Q: The target is a type II toxin-antitoxin system VapC family toxin from Pseudomonadota.

Target sequence: MILVDSNVLIDIIADDPAWADWSLEQVVAASQTQDIAYNDVVVAEIAPGMASLQAFQQEMERITVGYEVFTQQAAYFAGLAFRQYRAVRKGSDTPKLPLPDFLIGGHAQSLGAAILTRDARFYRSYFPTVPLITPE

Starting minibinder: MDLLERIKELMEELFEAIENGDDDPEPILEELFDLFREYRAYRKENGEPSDDEFTELLIEAYRARRKVRRRQ

A: Every structure here, and every gain, loss or lack of change, is a computational estimate rather than a measurement.

Q: What does D51Y/R65K do to the starting binder?

A: By the model, it becomes less likely to bind. On helix 3, an acid turns aromatic and an arginine becomes a shorter lysine. Neither version can be placed reliably on the target, so contacts offer no explanation. The start remains the working design.

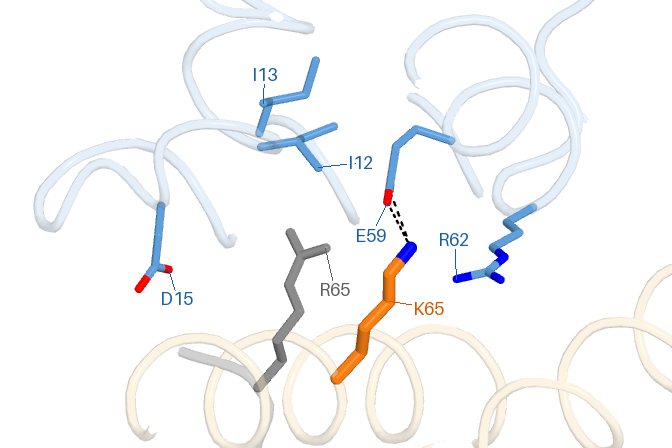
Binder mutation R65K, with the old side chain gray, the new one orange, and target I12, I13, D15, E59 and R62 blue. Here and below, any dashes link polar atoms that lie close in one sampled model; the text counts only contacts that most of the models share.

Q: And L58R/R70V?

A: That pair also lowers the predicted chance of binding and is dropped. Helix 3 gains a positive charge at 58 and loses one at 70, but there is still no trustworthy pose to interpret.

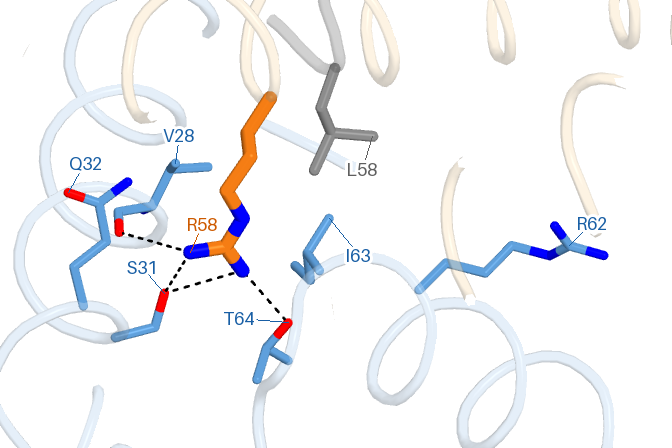
L58R on the binder, with target V28, Q32, R62 and I63.

Q: What happens with F15E/L58M?

A: The model finds this more likely to bind, and it becomes the working design. The binder now has a well-defined pose, with its M58 against target V28 and its E15, on helix 1, making no lasting contact. A flexible, nonpolar methionine plausibly suits that valine, though either mutation could be responsible.

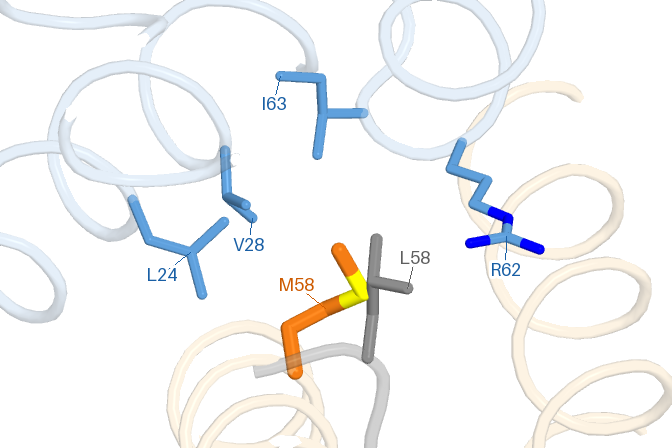
L58M on the binder, with target L24, V28, R62 and I63.

Q: How does E30R/K44R fare?

A: Binding is predicted to be less likely, so neither is kept. Both lie on helix 2, where binder K44 forms a salt bridge with target D35 and binder E30 has no consistent partner. After the change the pose is uncertain. Arginine preserves the charge at 44, which may point to the charge reversal at 30, but the step cannot separate them.

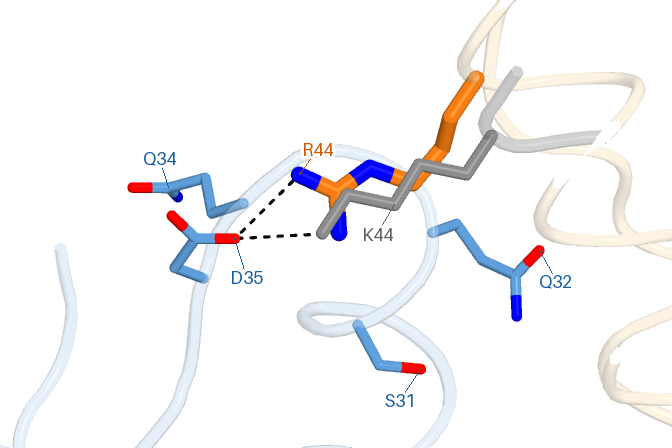
K44R on the binder, near target S31, Q32, Q34 and D35.

Q: What about R40Q/R66I?

A: The modelled likelihood is about the same, and the working design stands. Binder Q40 keeps the arginine's hydrogen bond to target T64 but not the one to the backbone of target I63. Binder I66 still rests on target D15, without the salt bridge to target D21. New contacts, such as binder I59 against target V28, may offset the losses.

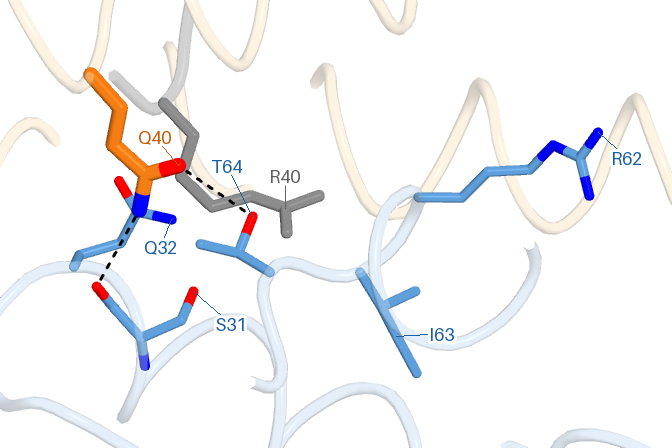
R40Q on the binder, with target Q32, I63 and T64.

Q: What comes of R66H/R69F?

A: It is less likely to bind, by the model, and is set aside. Binder R69 pairs with target D15 and E59 and hydrogen-bonds to the backbone of target I13, whereas phenylalanine finds no steady partner. Binder H66 trades the bridge to target D21 for a bond to the backbone of target I12, and the pose shifts. Removing both positive charges probably serves this acidic patch poorly.

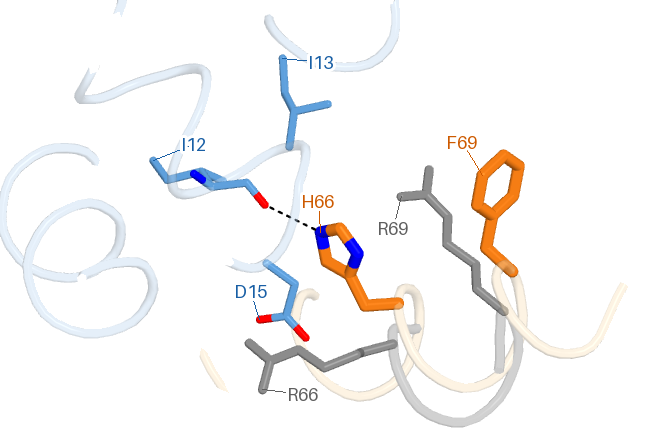
R66H/R69F with target I12, I13 and D15, the old binder laid onto the new pose.

Q: And Y62F/R66T?

A: The predicted chance of binding falls sharply, so both are discarded. In the working design, Y62 nestles against target I12, L24 and I63, while binder R66 bridges to target D21. The variant has no dependable pose. Since isoleucine at 66 is tolerated alongside R40Q, the missing tyrosine hydroxyl is a suspect, but so is threonine, which tends to be poor in helices.

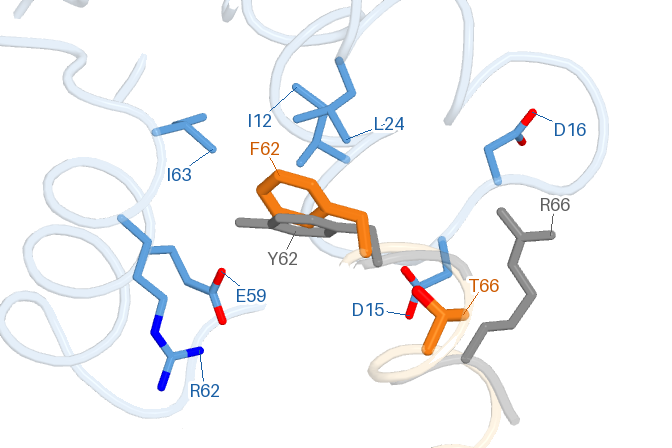
Y62F/R66T laid onto the earlier design's pose, with target I12, D15, L24, E59 and I63.

Q: What does D51V/R63H do?

A: It makes binding far less likely in the model and is not kept. Beforehand, binder D51 has a backbone hydrogen bond with target Q32, and binder R63 a salt bridge with target D21. Afterwards the binder cannot be placed with confidence. Histidine, shorter and mostly neutral, would be a weak partner for that aspartate, though the valine may contribute too.

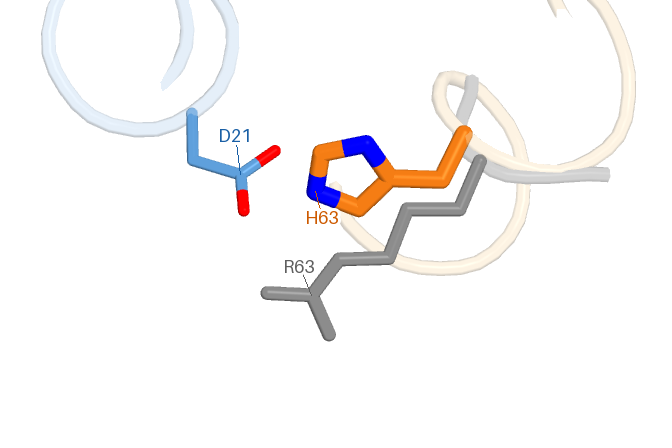
R63H laid onto the earlier design's pose, beside target D21.

Q: How about P27E/R37A/P49G?

A: This variant is more likely to bind, by the model, and takes over as the working design. The contacts do not explain why. Binder position 27 has no steady contact either way, and binder G49 only grazes target Q32. Salt bridges actually disappear, from binder R37 to target E61 and from binder K44 to target D35. Replacing prolines in helix 2 and the following loop might ease the fold.

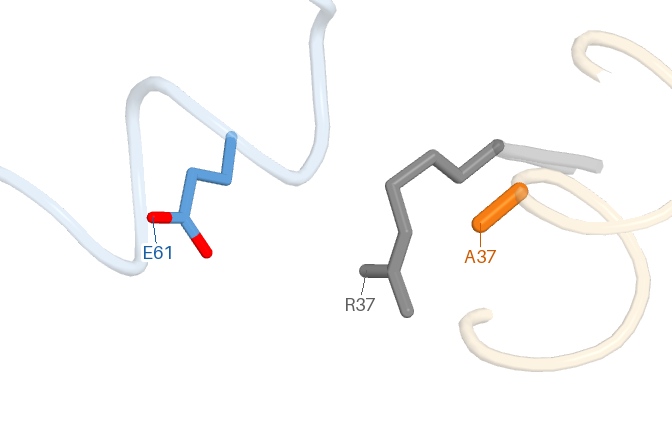
R37A on the binder, beside target E61.

Q: What is the result of F54I/R66Q?

A: The model rates it less likely to bind, and the working design stays. Binder F54 lies against target V28, while the smaller isoleucine only brushes target Q32. Binder Q66 bonds to the backbone of target I12 and I13 instead of bridging to target D21, and binder D51 and T55 lose their hydrogen bonds to target Q32. The aromatic ring may help seat this end of helix 3.

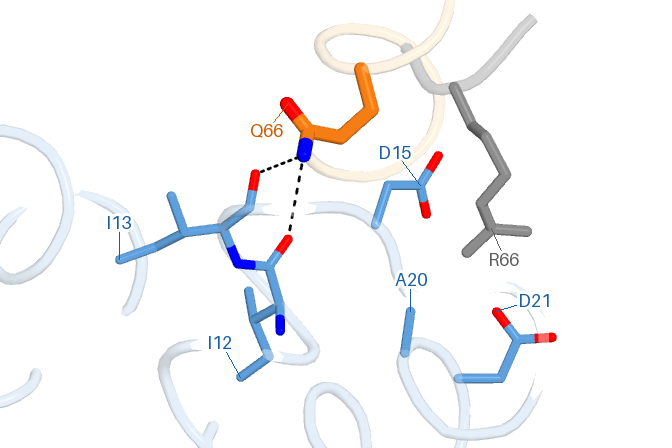
R66Q on the binder, with target I12, I13, D15 and D21.

Q: And R63N/R70F?

A: Predicted binding becomes much less likely, so the pair is dropped. Binder R63 both leans on target D21 and pairs with its charge, whereas binder R70 just skims target D15 and P17. The variant has no reliable pose. Losing the arginine at 63 seems the likelier cause, since it does more at the interface.

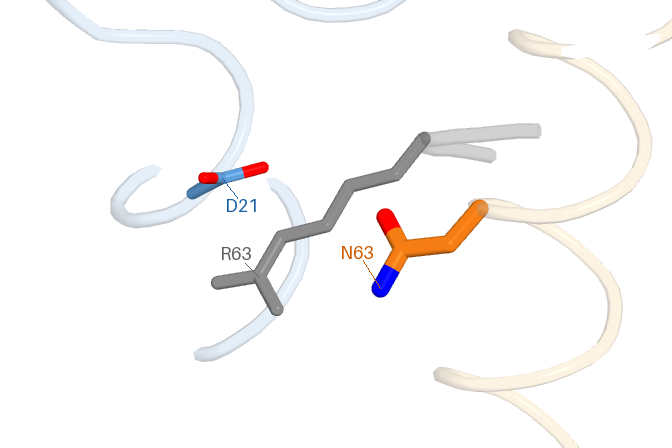
R63N on the binder, beside target D21.

Q: What about R63V/R70V at the same positions?

A: Again the design is far less likely to bind, by the model, and is not carried forward. Its placement is uncertain too. Valine has neither the reach nor the charge to replace the bridge to target D21, and its branched side chain may also unsettle the helix.

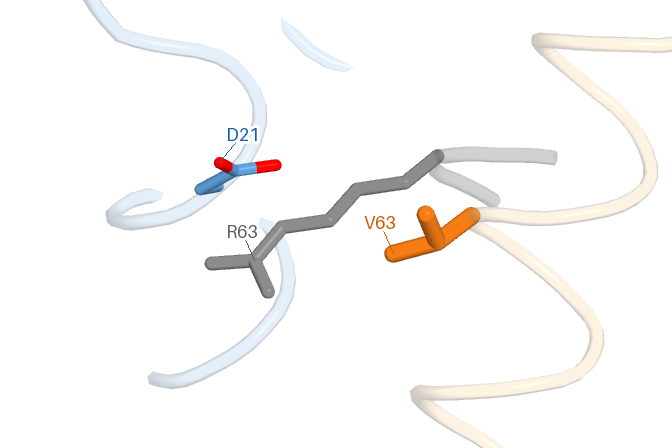
R63V on the binder, beside target D21.

Q: What does K8L/N46S do?

A: It raises the predicted likelihood of binding and joins the working design. Neither position, on helices 1 and 2 respectively, holds a steady target contact before or after. Elsewhere, target Q32 gains a hydrogen bond from binder R43 and packing from binder D51, while losing touch with binder S50. The benefit is presumably indirect, perhaps through how the helices settle together.

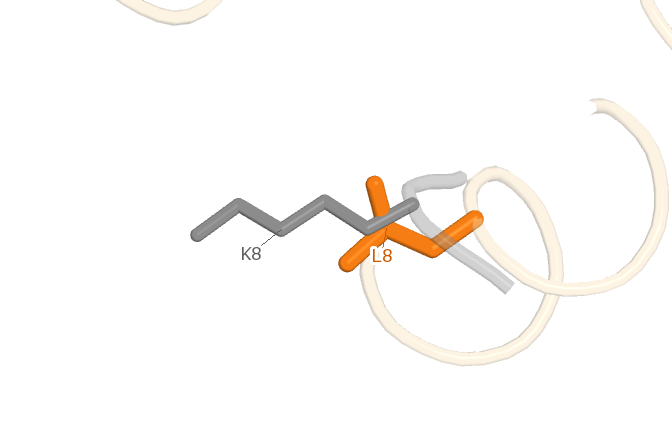
K8L on the binder, with no target residue close enough to draw.

Q: How does I59V/R63V/R70L compare?

A: It comes out less likely to bind in the model and is left behind. Binder V59 sits against target L24 and E25 just as isoleucine does. Binder V63 hardly reaches target D21, and binder L70 loses a faint touch on target P17. The broken salt bridge at 63 is the most plausible cost.

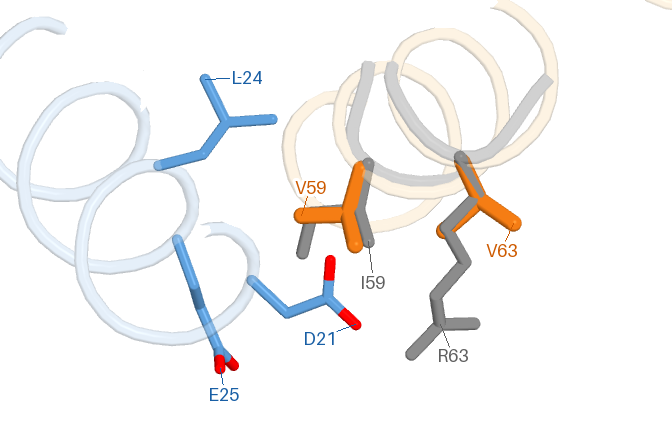
I59V/R63V on the binder, with target D21, L24 and E25.

Q: And E30L/R40Y/R63K?

A: The computed chance of binding drops steeply, and none is kept. Binder L30 cannot make the glutamate's salt bridge to target R62. Binder Y40 still lies on target T64, but its hydrogen bond moves to the backbone of target S31. Binder K63, although positive, scarcely meets target D21. Binder D51 and T55 also lose their bonds to target Q32, so several losses may add up.

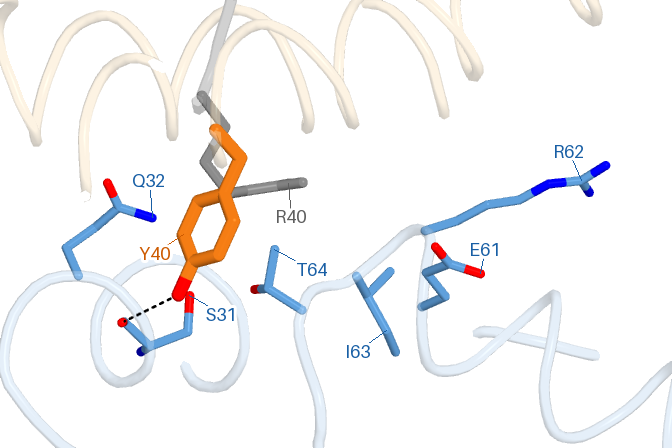
R40Y on the binder, with target S31, Q32, R62 and T64.

Q: What happens with M11R/I59V?

A: The prediction is essentially unchanged, and so the working design is retained. Binder position 11 on helix 1 has no regular target contact with either side chain, and valine at 59 preserves the packing on target L24 and E25. This suggests that the earlier loss with I59V/R63V/R70L owes more to the arginine replacements.

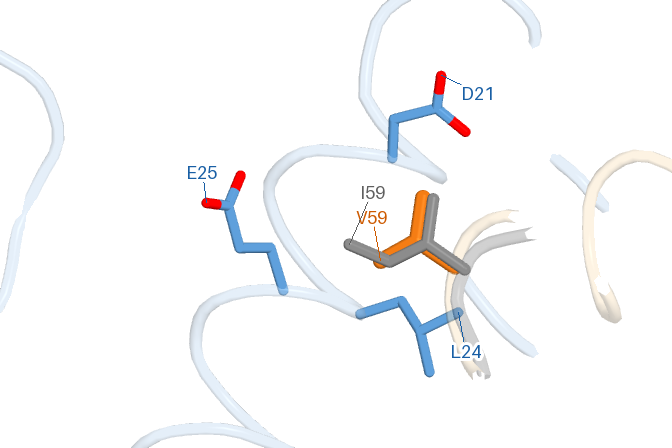
I59V on the binder, with target D21, L24 and E25.

Q: What about M58I/R63D/R65H?

A: By the model it is less likely to bind, and it is not adopted. Binder I58 still contacts target V28, but binder D63 puts a negative charge beside target D21. Binder H65 hydrogen-bonds to target E59 and R62, giving up the arginine's salt bridges to target D15 and E59 and its bond to the backbone of target I12. Poorer charge matching probably outweighs the relief of removing a positive charge near target R62.

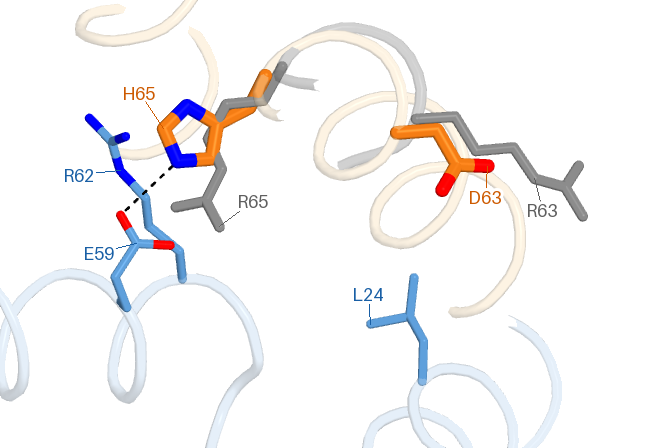
R63D/R65H with target L24, E59 and R62, the old binder laid onto the new pose.

Q: Which design is best overall?

A: The one carrying K8L/F15E/P27E/R37A/N46S/P49G/L58M. It is predicted to be far more likely to bind than the start, and its interface is modelled with confidence.

Final sequence: MDLLERILELMEELEEAIENGDDDPEEILEELFDLFAEYRAYRKESGEGSDDEFTELMIEAYRARRKVRRRQ

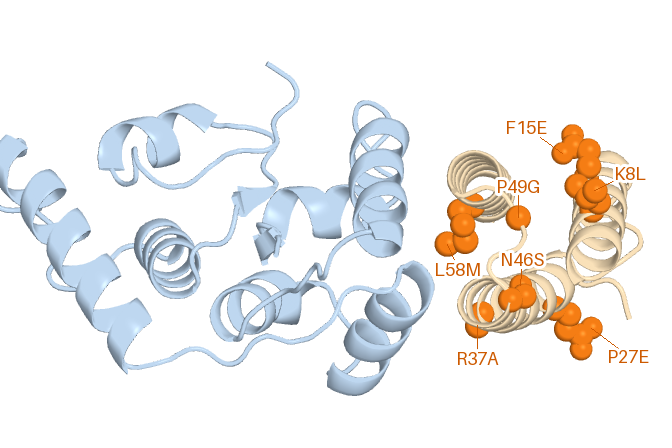
The whole final complex, with the target pale blue, the binder pale orange, and side chains that differ from the start as orange spheres.

Q: What does this target want from a binder?

A: The predictions favor a helix that combines nonpolar packing with long, positive side chains. On binder helix 3, F54, T55, M58, I59 and Y62 cover the target surface around I12, L24, V28 and I63. Aromatic rings appear preferable at 54 and 62, methionine fits at 58, and 59 accepts isoleucine or valine. Binder R63 and R66 pair with target D21, while binder R65 and R69 pair with target D15 and E59. Around that core, binder E30 and F33 meet target R62, binder R40 bonds to target T64, and binder R43, D51 and T55 hold target Q32.

The clearest thing to avoid is replacing binder R63: every variant that does so is predicted to fare worse, even with lysine, though always alongside other mutations. Changes at binder 30, 51, 54, 62, 65, 69 and 70 also accompany losses, with the same caveat, whereas the salt bridge at 66 looks dispensable in one setting. The predicted gains come from steps that keep the helix 3 arginines and mostly alter residues at the edge of the interface or outside it.